# A minibinder for a DUF6318 protein from Rothia dentocariosa

The site on this DUF6318 domain-containing protein from Rothia dentocariosa poses a mixed chemical problem. A binder must satisfy the backbone of a strand edge, cover aromatic and aliphatic side chains beside it, and accommodate the acids and bases scattered around both. Our 64-residue minibinder approaches with its second strand and second helix. All structures and outcomes here are computed, and none has been tested by experiment.

Target sequence: MYGPAQNVPKPKTEEGYTNASLEGMTKSVKAWTEWRNYGLQTGDFKEAYKFISKNFTDEQKTYDFDTRLYKKGGWIVGGDVHGYEFHGEPINHGGGKYKWKFFMAWPHLIYIEADGEHYKEVVNKDYENNWYMMTLHHDGNRWLIDSVEFLDMKGEKNEE

Starting binder: MARVSFDVVLRTKKEVLEAMAYVRKHGGDNENAQDLFEALLSALPYLSDDDNGKEVRFRYKVEV

Backbone model:
Amino acid sequence: MYGPAQNVPKPKTEEGYTNASLEGMTKSVKAWTEWRNYGLQTGDFKEAYKFISKNFTDEQKTYDFDTRLYKKGGWIVGGDVHGYEFHGEPINHGGGKYKWKFFMAWPHLIYIEADGEHYKEVVNKDYENNWYMMTLHHDGNRWLIDSVEFLDMKGEKNEE
Amino acid sequence: MARVSFDVVLRTKKEVLEAMAYVRKHGGDNENAQDLFEALLSALPYLSDDDNGKEVRFRYKVEV
Repeated sequence: MYGPAQNVPKPKTEEGYTNASLEGMTKSVKAWTEWRNYGLQTGDFKEAYKFISKNFTDEQKTYDFDTRLYKKGGWIVGGDVHGYEFHGEPINHGGGKYKWKFFMAWPHLIYIEADGEHYKEVVNKDYENNWYMMTLHHDGNRWLIDSVEFLDMKGEKNEE
Repeated sequence: MARVSFDVVLRTKKEVLEAMAYVRKHGGDNENAQDLFEALLSALPYLSDDDNGKEVRFRYKVEV
């Protein structure tokens, strides 16, 4: 049977996620991954958008593309994050900005048109190549993610 | 009339950017070309300058 997921439960965001603390930062990133998964399964990215800054344009473009796919009657299979972790402590970059090494793993992601034909697939063939540098800041009200950039950890211990 | 499907596999940001440039140069204002350009643009965050063990696969349909 082809078609988008049905009755997808909304994630619950933990209390204290907006606090300007390490715990609030961690809760915000967790919530972001869960609402991003919800968006992939439903086409509704309204909550995921709240966790990213206006400067995170690549992520916004992805949400826009995915939303348009769902509006045309298409849907997405997979891509949901199965596990994540931070490495070490966040590094204060001044001006309220922090950087943190972030592992985020997901399986295949498949884009399907309304007629059931898939037309785009992102294949993740190497689980160990899922390290990222996350940049984020607290705007006085909440944590906002500014970027998530791939880190090549394979074969070399590349640091920023 | 026949319908032909192509599988296009892209493994690096450079390959995506080259495909985008090709679509921009040769695609005109065709609606299918614009859709392909945007799909390519949305693929960039998944790839890196070198092969990172991820690839983006497109099934491109053409009526001949």

Each step mutates the parent, meaning the best binder so far, and is judged against it.

## The paired strand and neighbouring helix

When Arg57Gln is introduced, the predicted complex is weaker. Arg57 pairs its backbone with target Glu121 and lies against Glu121 and Val123. Glutamine could make the same backbone bond, so arginine's side chain may matter, but the variant has no reliable pose to inspect.

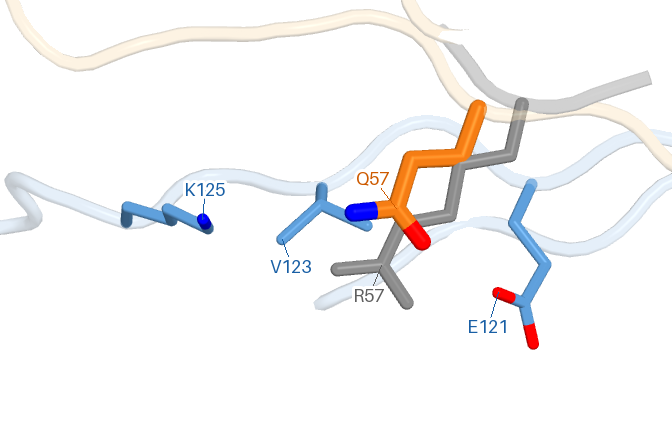
Arg57Gln near target Glu121, Val123 and Lys125, with the old side chain gray, the new one orange and target residues blue. Throughout, dashed lines are the polar contacts of just the one model drawn; only those that persist from model to model count as bonds in the text.

The binder next takes Glu38Gln, Ser42Thr and Lys61Pro, and modelled binding suffers. In the parent, Glu38 forms a salt bridge with target Arg68, Ser42 touches target Phe65 and hydrogen-bonds to Lys120, and the binder's Lys61 only grazes the target. Lost charge or proline in a strand could be responsible, but the docking is too uncertain to tell.

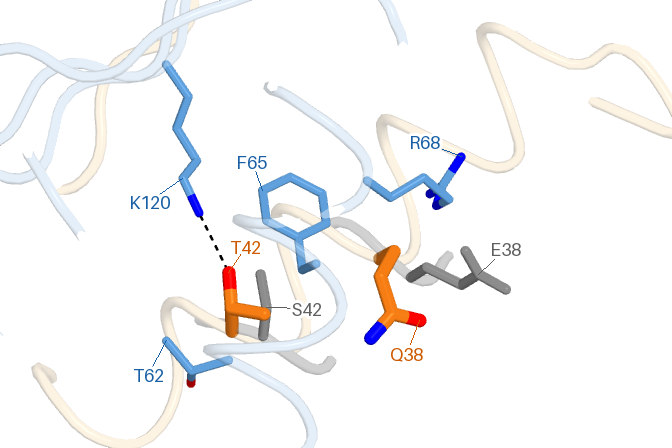
Ser42Thr and Glu38Gln near target Thr62, Phe65, Arg68 and Lys120.

With Glu38Lys, Ala39Thr and Lys61Tyr, binding would probably be compromised. No convincing complex emerges. Lysine would confront target Arg68 with a like charge, and threonine might crowd the spot where Ala39 meets target Phe65 and Lys120.

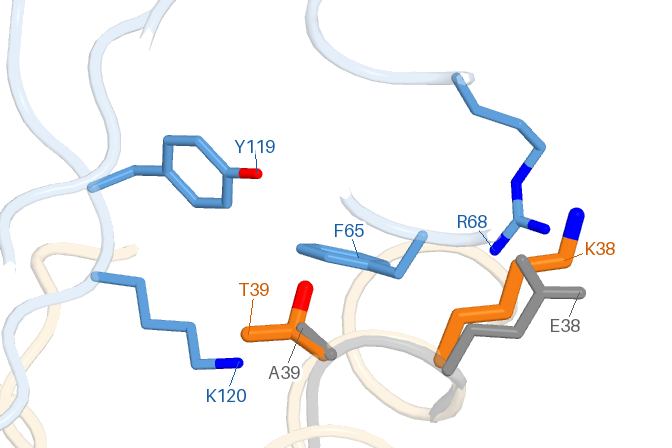
Glu38Lys and Ala39Thr, overlaid on the parent's pose, near target Phe65, Arg68 and Lys120.

For Glu38Arg, Ser48Pro and Arg59Gln, predicted binding is down, again without a trustworthy pose. The charge facing target Arg68 is reversed, but the binder also loses Ser48 against target Phe150 and Arg59 against target Tyr119, so the cause stays open. The starting design remains the parent.

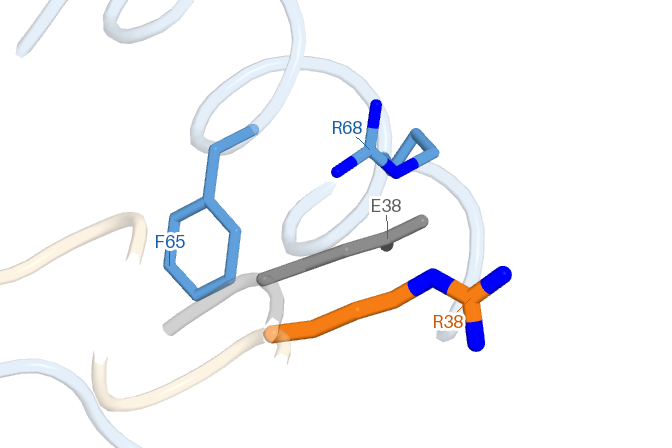
Glu38Arg, overlaid on the parent's pose, near target Phe65 and Arg68.

## Along the binder's second helix

After Asp35Asn, the binder shows a large gain in predicted affinity. The salt bridge to target Lys72 becomes a hydrogen bond, and Asn35 settles against target Glu113. I infer that a neutral amide suits a spot between a base and an acid, where a carboxylate attracts one and repels the other. Elsewhere, binder Asn32 reaches target His118, while binder Tyr46 and Tyr60 gain hydrogen bonds to target Tyr111 and Glu113, respectively. This variant becomes the parent.

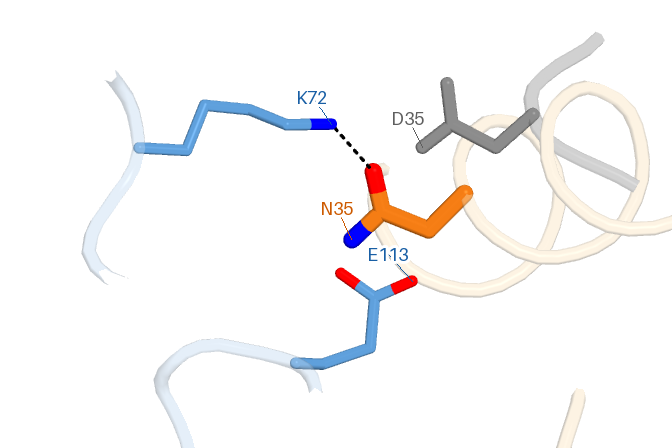
Asp35Asn near target Lys72 and Glu113.

When Ala39Ser, Ser42His and Tyr46Phe are introduced, the modelled complex is much tighter. Ala39 was only brushing the target, whereas Ser39 hydrogen-bonds to target Lys120. His42 keeps serine's contacts with target Phe65 and Lys120, extends to Thr62 and Tyr111, and adds a hydrogen bond to Asp66. Phe46 gives up the hydroxyl's bond to target Tyr111 but stays against Trp106, Leu109, Tyr111 and Val122. The credit cannot be divided, and all three mutations carry forward.

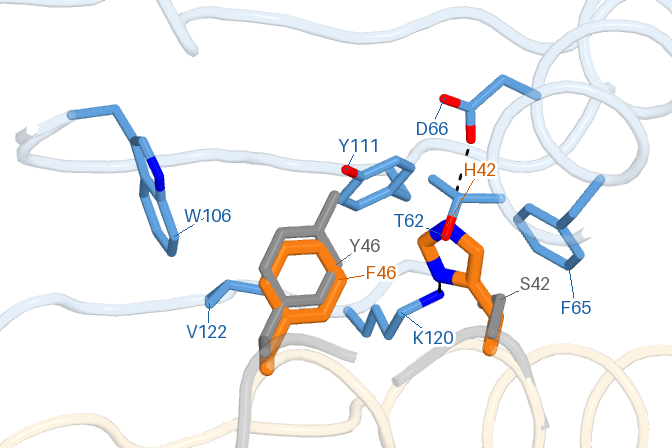
Tyr46Phe and Ser42His among target Thr62, Phe65, Asp66, Trp106, Tyr111, Lys120 and Val122.

Changing the binder by Phe46Leu impairs predicted binding. Leucine retains target Val122 but loses Trp106, Leu109 and Tyr111. Being hydrophobic is apparently insufficient here: the patch seems to need the reach and breadth of a ring.

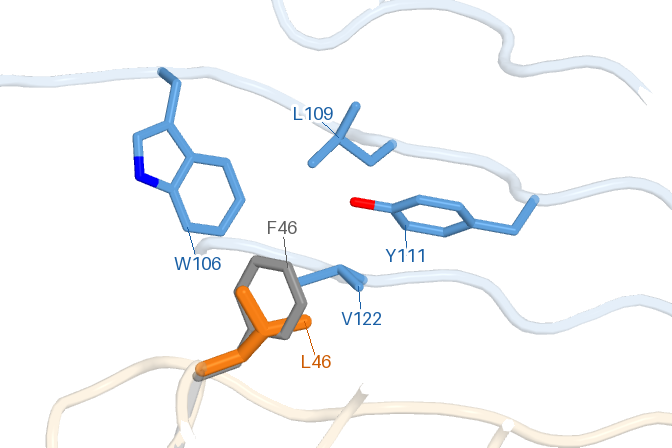
Phe46Leu near target Trp106, Leu109, Tyr111 and Val122.

## The strand edge and its flanks

If Arg57Lys were made, binding would probably weaken. Lysine preserves the charge, the backbone bond to target Glu121 and the contact with Val123, although binder Asn35 loses its hydrogen bond to target Lys72. The local contacts do not explain the result, but neither glutamine nor lysine has matched arginine.

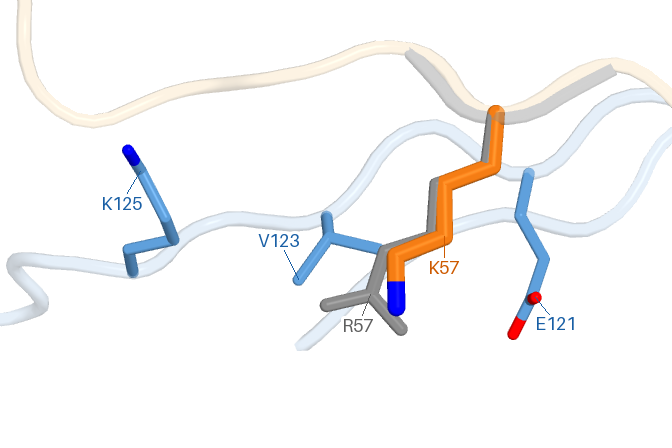
Arg57Lys near target Glu121, Val123 and Lys125.

The prediction for Glu38Asp is essentially flat. In this parent, Glu38 rests on target Phe65 with no salt bridge to Arg68, and the shorter acid does the same. Glutamate stays.

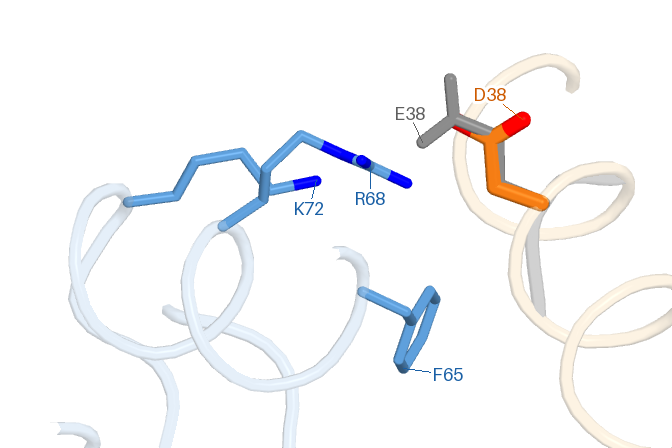
Glu38Asp near target Phe65, Arg68 and Lys72.

After Phe46Val and Glu55Asp, the binder loses predicted affinity. Valine scarcely reaches target Val122 and leaves the rest of the hydrophobic patch uncovered. Asp55 keeps the backbone bond to target Val123 and adds a salt bridge to Lys125. Given the leucine result, the missing ring is the likelier cause.

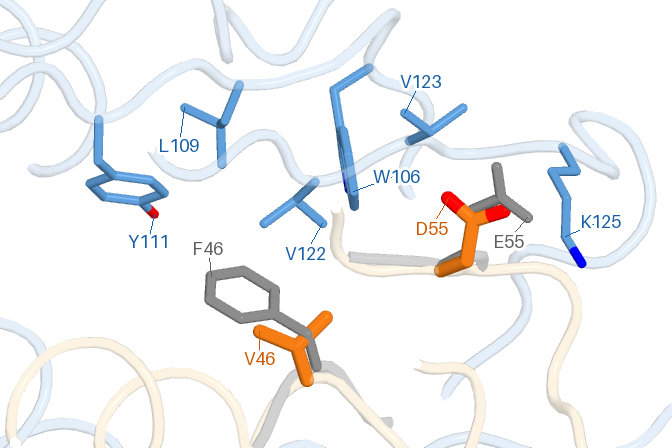
Glu55Asp and Phe46Val near target Trp106, Leu109, Tyr111, Val122, Val123 and Lys125.

When Phe46Leu and Val56Tyr are combined, the predicted complex is far weaker, with no dependable pose. Val56 sits against target Lys120 and Val122. Since leucine alone cost less, tyrosine probably adds damage, perhaps by crowding the paired strands.

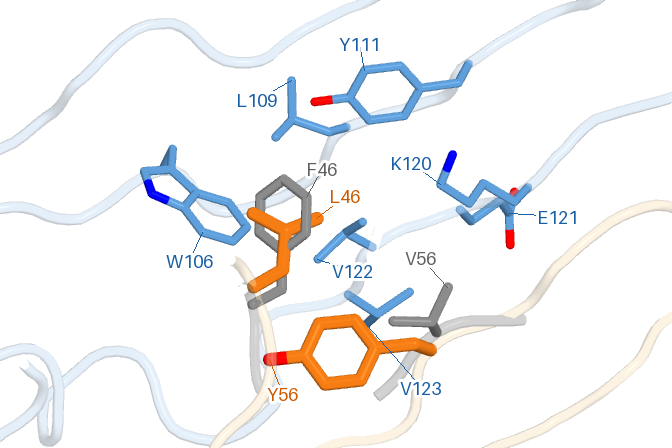
Phe46Leu and Val56Tyr, overlaid on the parent's pose, near target Trp106, Tyr111, Lys120 and Val122.

The binder is changed by Gly27Ala and Arg59Lys, and modelled binding improves. Loop position 27 makes no lasting target contact with either residue, and Lys59 pairs with and lies against target Tyr119 just as arginine did. Alanine might stiffen the loop, but the contacts offer no explanation. Both mutations enter the parent.

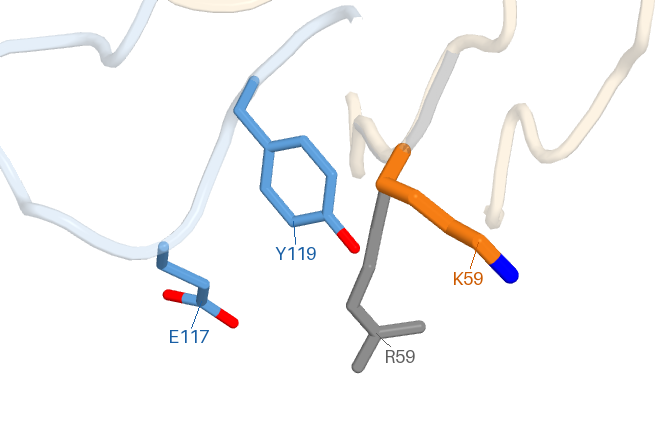
Arg59Lys near target Glu117 and Tyr119.

With Glu38Tyr, Ala43Gln and Val56Arg, binding would probably be severely compromised. Glu38, which in this parent again bridges to target Arg68, loses its charge. Larger side chains replace Ala43 and Val56, both next to target Lys120. Crowding and repulsion from that lysine are plausible, though the model gives no credible arrangement to check.

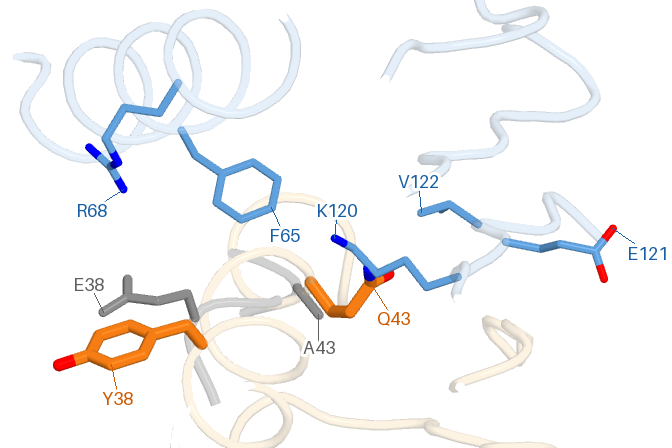
Glu38Tyr and Ala43Gln, overlaid on the parent's pose, near target Phe65, Arg68 and Lys120.

For Phe46Val, Glu55Leu and Tyr60Asn, predicted binding is sharply down, and the pose is unresolved. Besides the ring at 46, this removes Glu55's salt bridge to target Lys125, and the tyrosine that hydrogen-bonds to target Glu113 and leans on His118 and Tyr119. Their separate costs are unknown.

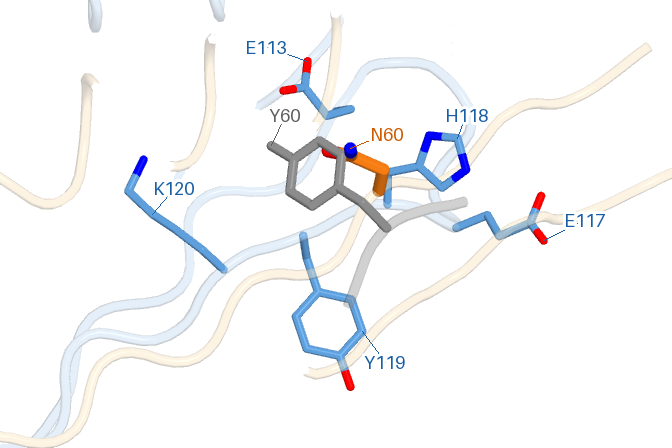
Tyr60Asn, overlaid on the parent's pose, near target Glu113, His118 and Tyr119.

After Lys54Ile, predicted affinity is about level with the parent's. Isoleucine keeps the contacts with target Trp106 and Asn124 but loses the hydrogen bonds to Asn130 and Tyr132, suggesting that packing matters more here than the amine. Lysine is retained.

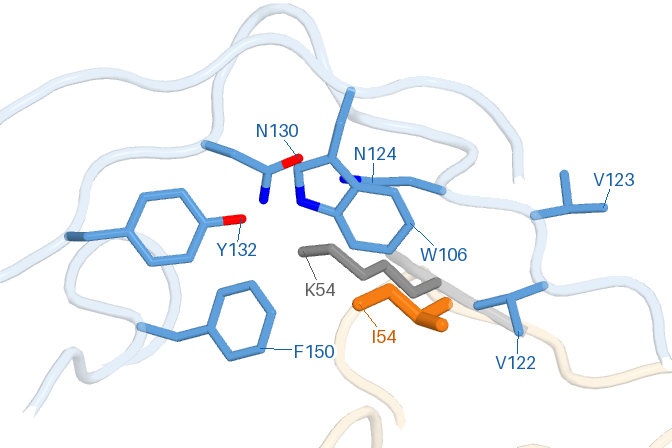
Lys54Ile near target Trp106, Asn124, Asn130 and Tyr132.

## Facing the target's helix and aromatic patch

When His42Tyr is introduced, the modelled complex is much weaker. Tyrosine lies against the target's Lys61 and Phe65, giving up histidine's hydrogen bonds to Asp66 and Lys120 and its packing with Thr62 and Tyr111. Binder Asn32, Asn35 and Ser39 lose contacts too. The larger ring probably cannot occupy the site where imidazole links an acid and a base.

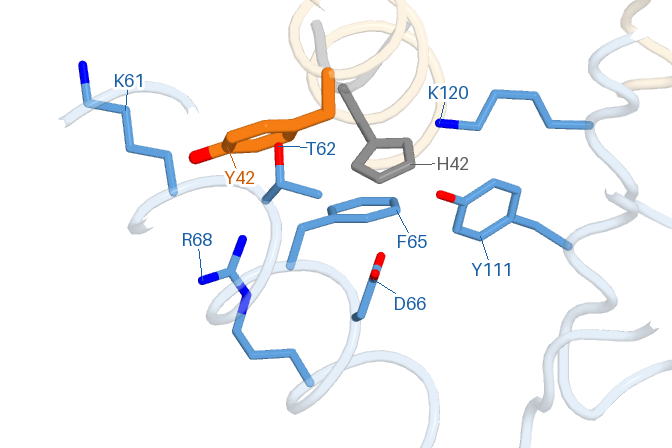
His42Tyr among target Lys61, Thr62, Phe65, Asp66, Tyr111 and Lys120.

Making Glu38Asp in the current parent has no net effect on predicted binding. Aspartate keeps target Phe65 but drops the salt bridge to Arg68, so that bridge appears to contribute little. The parent is unchanged.

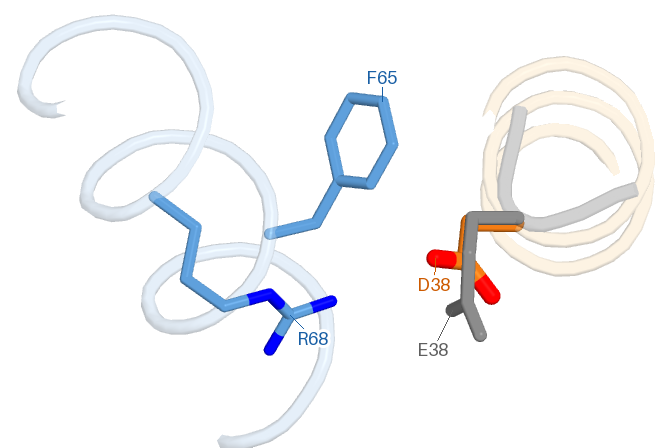
Glu38Asp near target Phe65 and Arg68.

If Glu38Arg, Phe46Leu and Lys54Arg were made, binding would probably be far poorer. Arg38 puts a positive charge near target Arg68, Leu46 holds only target Val122, and binder His42 loses its bond to target Asp66. Arg54 keeps lysine's contacts and adds target Phe150. I suspect repulsion compounds the missing ring, though Glu38Arg is never tested alone.

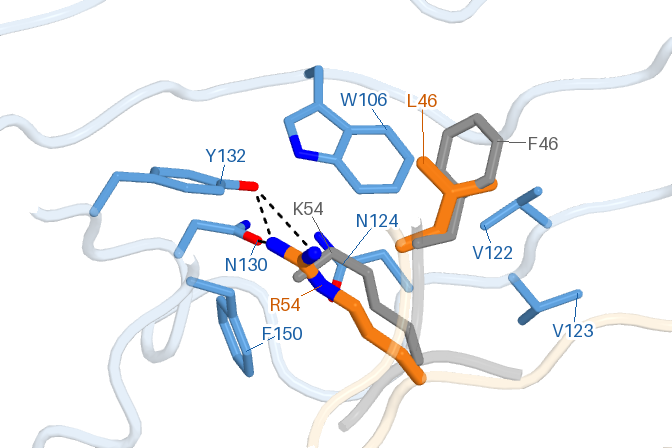
Lys54Arg and Phe46Leu near target Trp106, Val122, Asn130, Tyr132 and Phe150.

## What the target asks of a binder

The best design carries Gly27Ala, Asp35Asn, Ala39Ser, Ser42His, Tyr46Phe and Arg59Lys. Its interface is confidently modelled, and it is predicted to bind far better than the start.

Final binder: MARVSFDVVLRTKKEVLEAMAYVRKHAGDNENAQNLFESLLHALPFLSDDDNGKEVRFKYKVEV

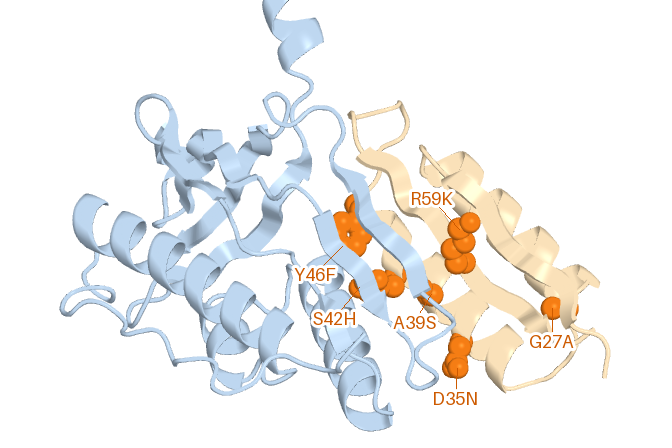
The whole final complex, with the target pale blue, the binder pale orange and side chains that differ from the start as orange spheres.

On the binder's helix, the predictions favor a neutral amide at 35 between target Lys72 and Glu113, histidine at 42 linking target Asp66 and Lys120, and an aromatic ring at 46 over target Trp106, Leu109, Tyr111 and Val122. Serine at 39, alanine at 27 and lysine at 59 belong to favored combinations, but are untested alone.

On the strand, they favor backbone pairing with target Tyr119, Glu121 and Val123, with arginine at binder position 57 and, less certainly, compact valine at 56, an acid at 55 and tyrosine at 60. Position 38 accepts either acid, and 54 accepts lysine or isoleucine. They argue against leucine or valine at 46, tyrosine at 42, glutamine or lysine at 57 and, on evidence from combined mutations only, bulk at 56 or positive charge at 38.